Fitting a helical minibinder to MIX23

The site considered here on Protein MIX23 poses a problem of mixed chemistry. Lysine and arginine side chains project from a largely helical surface, with leucines, a histidine and small polar groups among them and an acidic loop at one end. A binder has to accommodate both signs of charge while covering the nonpolar patches in between.

The target sequence is: MADEEKKEITQMSCADFSEFKEALKVLRLLDDKIMYKLNTSVPTESFAGEINGEAKCRELYTELLDGFKSRENAIKRCIHEVSNNIKSIKEQREANPDDFDLSKRLRSEQTKLRLMHSELSVEEVLKPGSLKKFNDKCWKSFKPPK

The starting design, a 75-residue minibinder, is: MSEESKEINEELSKYEERLQGYIEELKELKEDIVKFLKEKGLSENTVDVAANTIEFIIDAIKDVIMVIRRIKRSN

Structure prediction before any mutation:
Amino acid sequence: MADEEKKEITQMSCADFSEFKEALKVLRLLDDKIMYKLNTSVPTESFAGEINGEAKCRELYTELLDGFKSRENAIKRCIHEVSNNIKSIKEQREANPDDFDLSKRLRSEQTKLRLMHSELSVEEVLKPGSLKKFNDKCWKSFKPPK
Amino acid sequence: MSEESKEINEELSKYEERLQGYIEELKELKEDIVKFLKEKGLSENTVDVAANTIEFIIDAIKDVIMVIRRIKRSN
């Protein structure tokens, strides 16, 4: 199930930003799923000795980092693909300088590129927030590696 | 070609030349900004956004040049 979601994201089309954005929103909910698992599986301070909190925190930390990386890779793949499309359109435009359809296509792809860079910037905001929530629960049980 | 069309085309050619100059200056500025941001250790995403924004401006200027050239050809 998690592997199928990961494959769908790495194979998802970069041509339609709305579809890409909807898939990305689903992936971002995984942080909330991890927080739920954290809240139900890591004991409160008073019960720490009855459950192996370190092992659960380590497992959930790995899931959290994998989620971050999966989303980042999906966005970067699309940035690469759209950038290549832009390069191709610019080459066609040099050969056909009066073709206004090429100029429209270029502006459309440039807008998509800007939106995808914006999504990558959003990831840089989301990661520290998710990590803070993780640390607030796991700080006594687990110290993440550097 | 009418006297008026010739005058219009001469003026438009001056604007086209100015716009080409701006493109060259923007290309140089892009290289300088990218180099500086990389030297200061800003993220790859930040550097790419700056470079791509300048490239968008350059391409928009090329669109104006394309319109100018079309007008000159129709005269």

All structures and effects on binding described here are computed, and none has been measured.

The binder meets the target with its second helix. At one end, its Asn45, Asp48, Val49 and Asn52 gather around the target's His117. In the middle, its Glu55, Asp59 and Asp63 face the target's basic residues, and its Phe56 rests on the target's Gln110. At the other end, its Met66, Val67, Arg70 and Arg73 meet the target's loop from Pro97 to Phe100. A script chooses the replacements, all in the binder, and each mutant is compared with the parent sequence, meaning the best design so far.

The D59G/D63E mutant looks like a much worse binder than the parent sequence in the prediction. In the parent, Asp59 forms a salt bridge with the target's Lys90 and a hydrogen bond with Gln110, while Asp63 pairs with the target's Arg93 and Arg107. Glycine removes one carboxylate and glutamate moves the other outward. The model cannot place this mutant reliably, so its contacts are unknown.

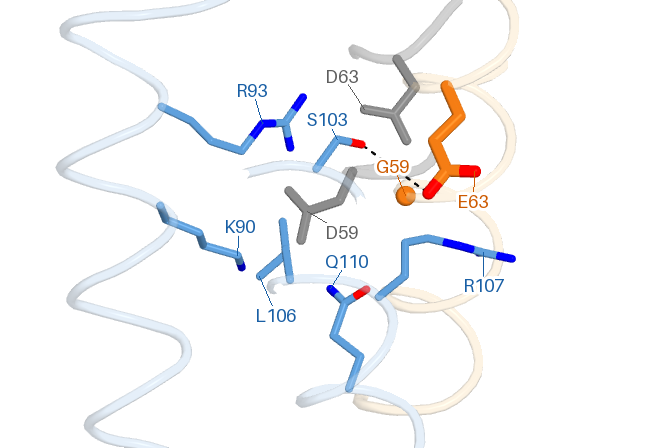
D59G/D63E near the target's Lys90, Arg93, Arg107 and Gln110, with old side chains in gray, new ones in orange and target residues in blue. Here and below, any dashes link polar atoms that lie close in one sampled model; the discussion ignores those that don't recur across predictions.

N45D/M66R, assessed against the target, gives a large predicted loss in affinity. Asn45 had hydrogen-bonded to the target's His117 and Ser121, and Met66 had lain against the target's Pro97 and Phe100. Both neutral side chains become charged, and no dependable binding arrangement emerges to show which matters.

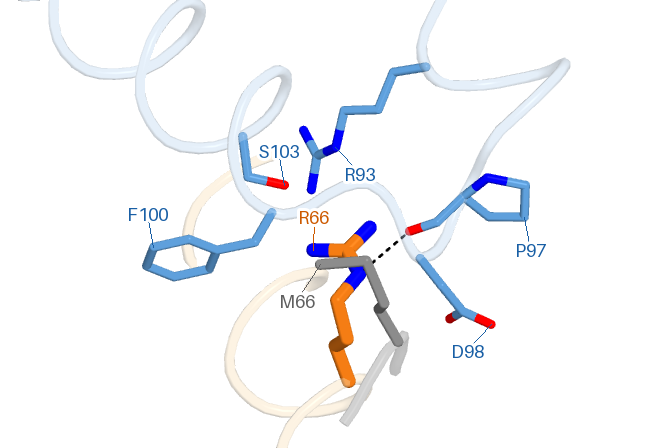
M66R beside the target's Arg93, Pro97, Asp98 and Phe100.

Per the model, E55D probably leaves affinity about where it was. The shorter acid gives up the salt bridge to the target's Lys90 and only grazes it and Gln110. That bridge may be dispensable because the binder's Asp59 also pairs with Lys90. The parent is retained.

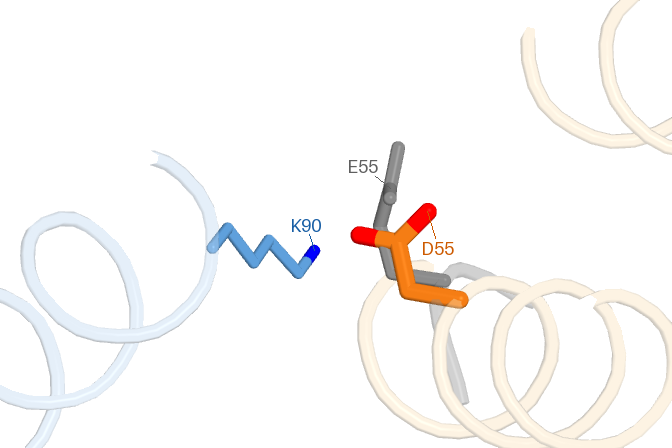
E55D and the target's Lys90.

From what the model says, F56L/D59I likely weakens binding greatly. Leucine replaces the ring that lay on the target's Gln110, and isoleucine can neither pair with the target's Lys90 nor hydrogen-bond to Gln110. The mutant's position is uncertain, and either replacement could be responsible.

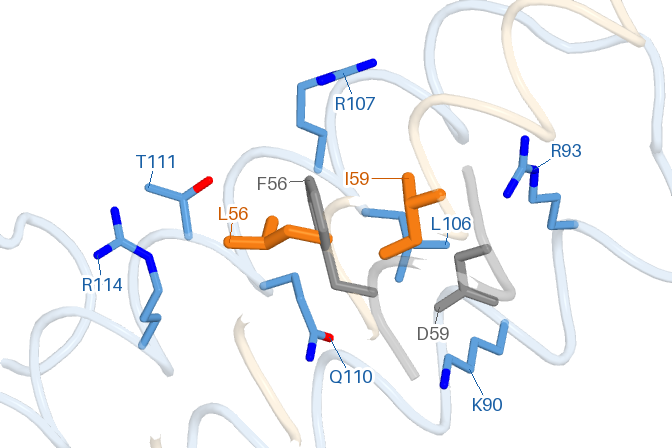
F56L/D59I among the target's Lys90, Leu106, Gln110 and Arg114.

Judged against the parent sequence, D59E/K62L is predicted to bind less well. Glutamate keeps the charge of Asp59 but lengthens its reach, and leucine replaces a lysine that only brushed the target's Arg93. Again the model settles on no clear placement. Charge alone may not suffice at 59, though the leucine clouds that inference.

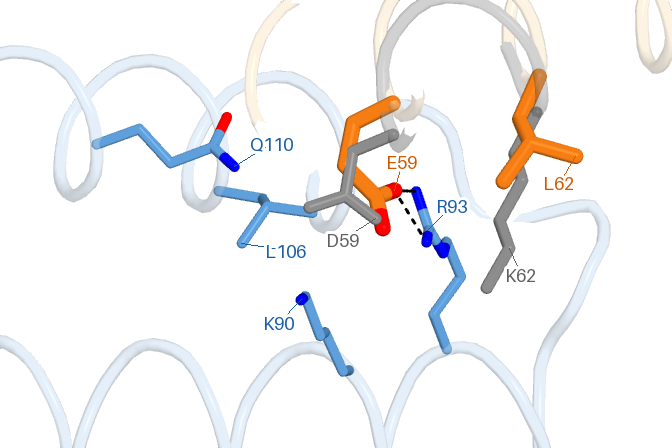
D59E/K62L near the target's Lys90, Arg93, Leu106 and Gln110.

The E55D/R70N mutant looks like neither a better nor a worse binder in the model. Asp55 again falls short of bridging to the target's Lys90. Asn70 gives up arginine's packing on the target's Phe100 and merely skims Asp98, while the binder's Met66 leaves the target's Pro97. Since E55D alone was neutral, Arg70 also seems to contribute little. Neither replacement is kept.

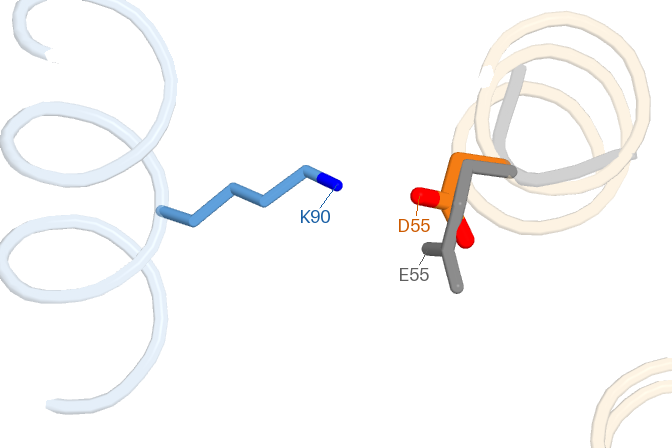
E55D with the target's Lys90.

For N52D, the computed result is a loss in affinity. Like the asparagine, Asp52 touches the target's Leu113 and hydrogen-bonds to His117. Elsewhere, however, the binder's Asn45, Asp48 and Met66 lose contacts with the target's Ser121, His117 and Pro97, respectively. A new negative charge beside a leucine, one turn from the binder's Asp48, may unsettle the fit.

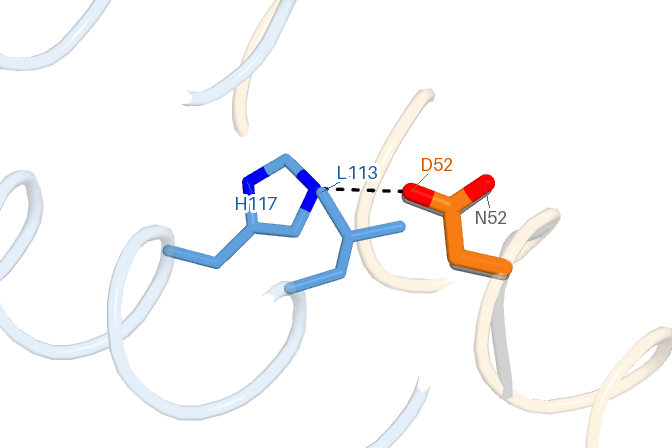
N52D beside the target's Leu113 and His117.

According to the model, N45S/D63N probably lowers affinity sharply. Serine has less reach than the asparagine that engaged the target's His117, Leu120 and Ser121. Asn63 keeps the shape of aspartate but lacks the charge that attracted the target's Arg93 and Arg107. With no trustworthy complex to inspect, these effects cannot be separated.

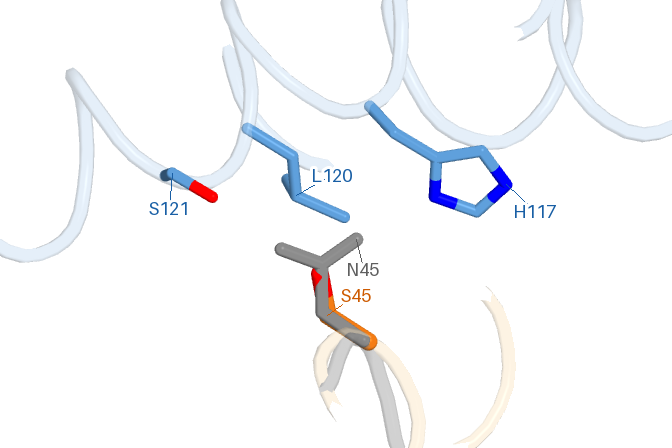
N45S, with the mutant laid onto the earlier design's pose, near the target's His117, Leu120 and Ser121.

The model suggests that A51G likely enhances binding. Neither alanine nor glycine here makes steady contact with the target. The binder's Arg70 gains a hydrogen bond to the backbone of the target's Asp98, and its Asn52 leaves the target's Leu113. Glycine usually destabilizes a helix, and these contacts do not clearly explain the gain. A51G joins the parent sequence.

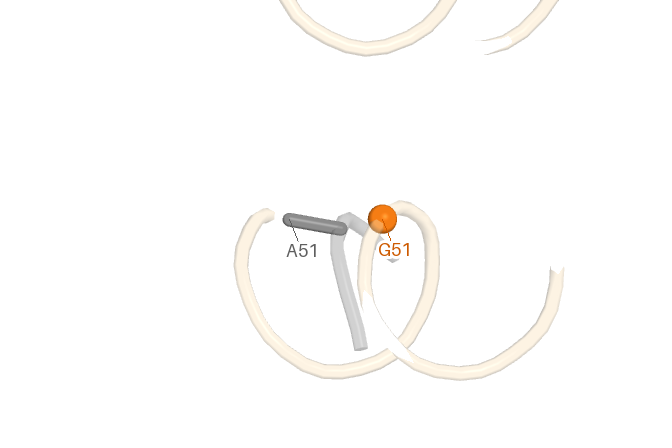
A51G, with no target residue close enough to be drawn.

Relative to this new parent, V49A/E55Q confers greatly diminished binding in the prediction. Ala49 still touches the target's His117, but with less nonpolar surface than valine, and the binder's Asp48 loses hold of that ring. Gln55 cannot form the salt bridge to the target's Lys90. Losing that bridge was tolerated earlier, which casts suspicion on V49A without isolating it.

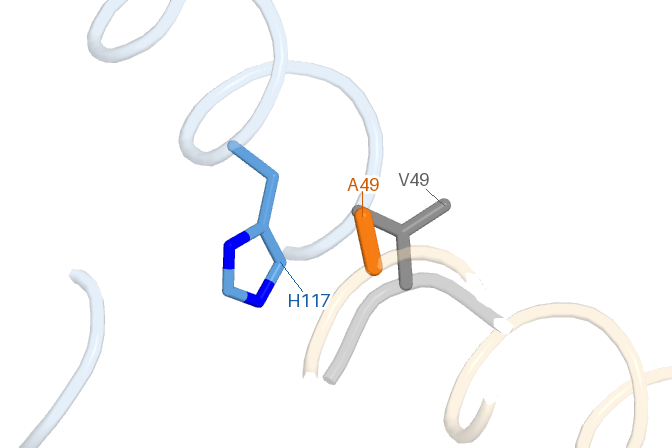
V49A against the target's His117.

The T53E/M66R mutant looks like a much better binder, by the model's estimate. Thr53 had no lasting contact, whereas Glu53 lies along the target's Arg114 and forms a salt bridge with it, and the binder's Phe56 now packs there too. Met66 had rested on the target's Asp98 and Phe100. Arg66 instead touches the target's Pro97 and pairs with Glu94, at the price of approaching the like-charged Arg93. The binder's Arg70 loses its backbone hydrogen bond.

M66R also appeared in the unfavorable N45D/M66R mutant, so its effect may depend on its partner replacement or on the parent. The new salt bridges plausibly help, but neither replacement can take sole credit. Both are carried forward.

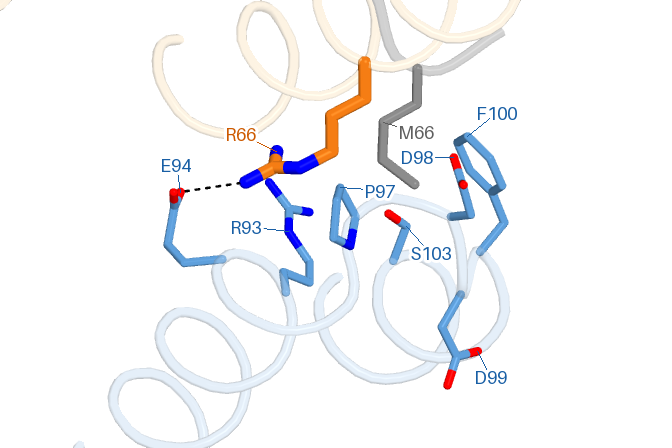
M66R among the target's Arg93, Glu94, Pro97, Asp98 and Phe100.

K62Y/I65K, evaluated against the target, brings a predicted gain in affinity. Tyr62 packs on the target's Arg93, which lysine hardly reached, and an aromatic ring suits an arginine better than another positive charge does. Position 65 stays out of steady contact. Arg93 trades the binder's Asp63 for Asp59 as its partner and no longer crowds the binder's Arg66, while the binder's Arg69 gains a hydrogen bond to the backbone of the target's Pro97. Tyrosine is the more visible explanation, though it is not tested alone. Both replacements enter the parent sequence.

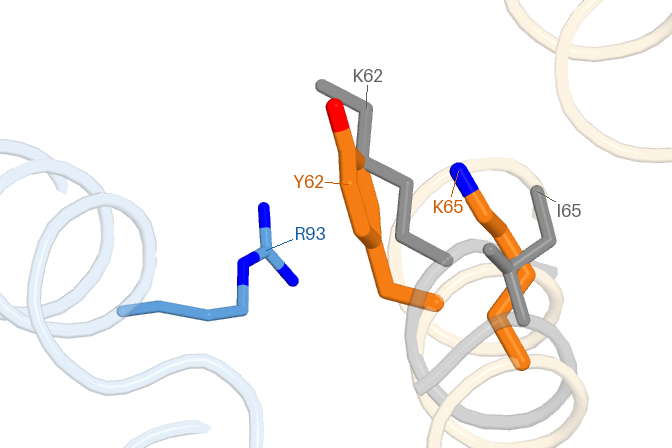
K62Y/I65K and the target's Arg93.

Per the model, Y62F/D63F probably reduces affinity. Phe62 still packs on the target's Arg93. Phe63 lies against the target's Ser103, Leu106 and Arg107, but forfeits aspartate's hydrogen bond to the serine and salt bridge to the arginine. The added packing seems a poor exchange, although the missing tyrosine hydroxyl could also matter.

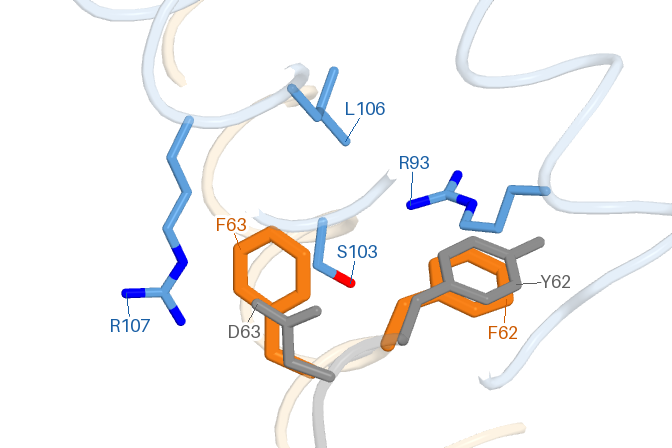
Y62F/D63F beside the target's Arg93, Ser103, Leu106 and Arg107.

From the model's account, R69F likely diminishes binding. Arg69 had donated a hydrogen bond to the backbone of the target's Pro97 and formed a salt bridge with Asp98. Phenylalanine can do neither and makes no steady contact. The binder's Arg70 steps in to pair with Asp98, but its Tyr62 and Arg66 lose packing contacts. This loop appears to favor a positive hydrogen-bond donor at 69.

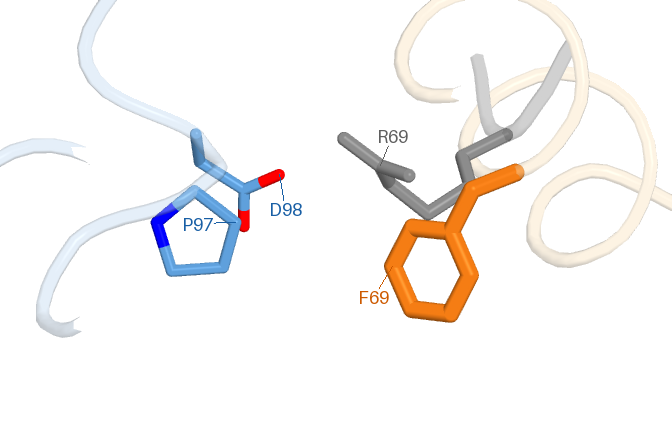
R69F near the target's Pro97 and Asp98.

Compared with the parent sequence, E44L/F56Y is expected to bind more weakly. Glu44 scarcely touched the target's Lys76, and leucine makes no steady contact. Tyr56 keeps phenylalanine's packing on the target's Gln110 and Arg114 but loses Leu113. The hydroxyl may shift the ring off that nonpolar patch, though Leu44 could contribute.

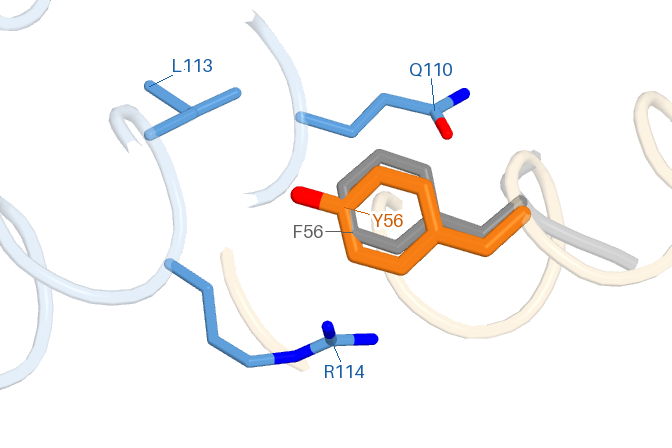
F56Y among the target's Gln110, Leu113 and Arg114.

The E53D/R73Q mutant looks like a far worse binder in the prediction. Asp53 hardly reaches the target's Arg114, and Gln73 offers the target's Asp98 a hydrogen bond where arginine made a salt bridge. The binder's Phe56 also slips off the target's Leu113. Weaker charge pairing at separate points along the helix is a plausible cause.

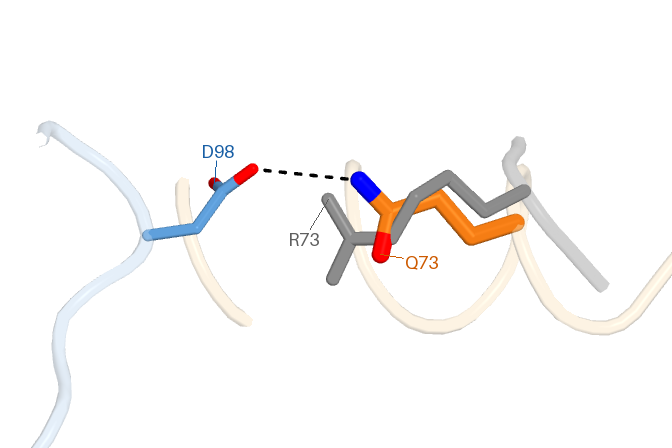
R73Q and the target's Asp98.

For E53D/R73E, the computed result is a large loss in affinity. This time Asp53 does bridge to the target's Arg114, but Glu73 puts a negative charge beside the target's Asp98. Repulsion there probably hurts. The binder's Phe56 again leaves the target's Leu113, so the shorter acid may carry a cost even when its bridge survives.

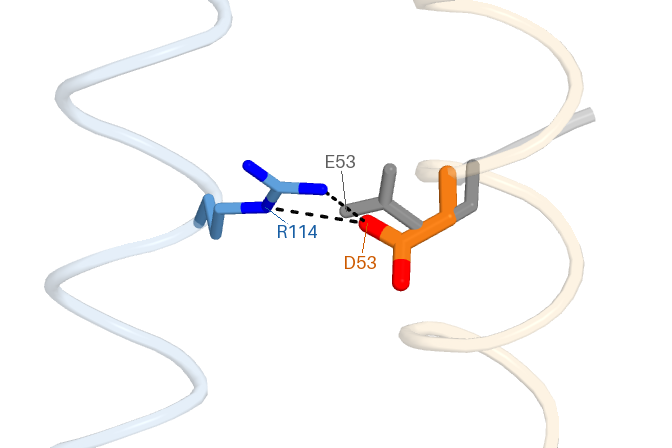
E53D and the target's Arg114.

According to the model, N52Q/E53Q probably lowers affinity a great deal. Gln52 retains the hydrogen bond to the target's His117 and adds contact with Leu113. Gln53 has glutamate's length without its charge and loses the bridge to the target's Arg114, while the binder's Phe56 parts from both Leu113 and Arg114. The contacts point toward position 53, without excluding 52.

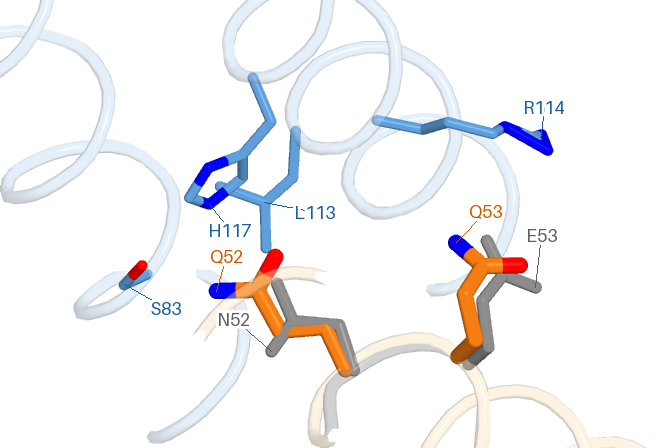
N52Q/E53Q near the target's Leu113, Arg114 and His117.

The model indicates that E53P/R73E likely weakens binding severely. Proline abandons the target's Arg114 and tends to distort a helix, while Glu73 again faces the like charge of the target's Asp98. The binder's Phe56 and Tyr62 lose packing as well, and its Arg66 nears the target's Arg93. Either replacement could account for much of the loss.

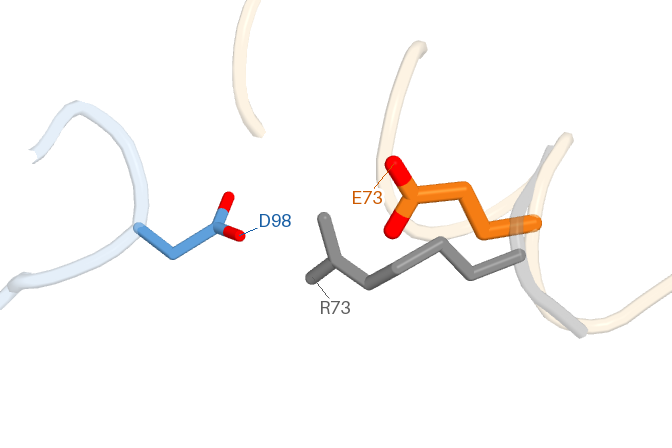
R73E beside the target's Asp98.

The best design overall carries A51G/T53E/K62Y/I65K/M66R. It is predicted to bind far better than the starting design, and the model is confident in its interface.

Its sequence is: MSEESKEINEELSKYEERLQGYIEELKELKEDIVKFLKEKGLSENTVDVAGNEIEFIIDAIYDVKRVIRRIKRSN

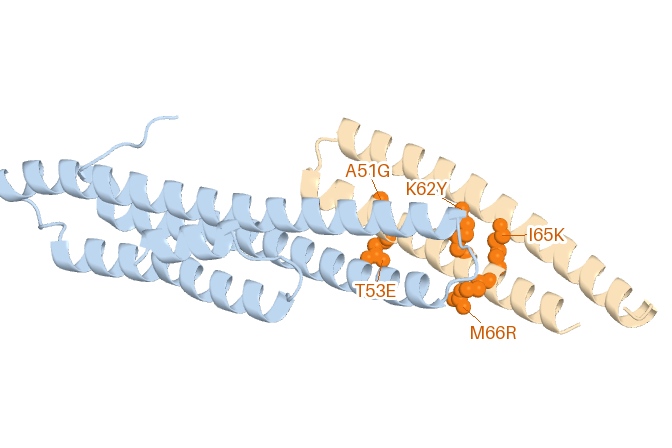
The final complex, with the target in pale blue, the binder in pale orange and side chains that differ from the start as orange spheres.

The predictions favor a helix whose charges mirror those of MIX23. For the target's basic middle, they prefer Glu53 opposite Arg114, Asp59 opposite Lys90 and Arg93, and Asp63 opposite Arg107. For the acidic loop around the target's Asp98, they prefer arginines at binder positions 69 and 73, with Arg66 packed alongside. The binder's Phe56 covers the target's Gln110, Leu113 and Arg114, and its Tyr62 covers Arg93. Around the target's His117, the favored binder residues are neutral amides at 45 and 52, valine at 49 and the unchanged Asp48. Glycine at 51 is favored for unclear reasons, while 55 and 70 each tolerated a shorter side chain.

The predictions argue against resizing or neutralizing the acids at 53, 59 and 63, adding negative charge near the target's His117 or Asp98, and trading charge pairs for hydrophobic bulk. Many of these preferences rest on paired replacements, and the clearest individual warnings are against aspartate at binder position 52 and phenylalanine at 69.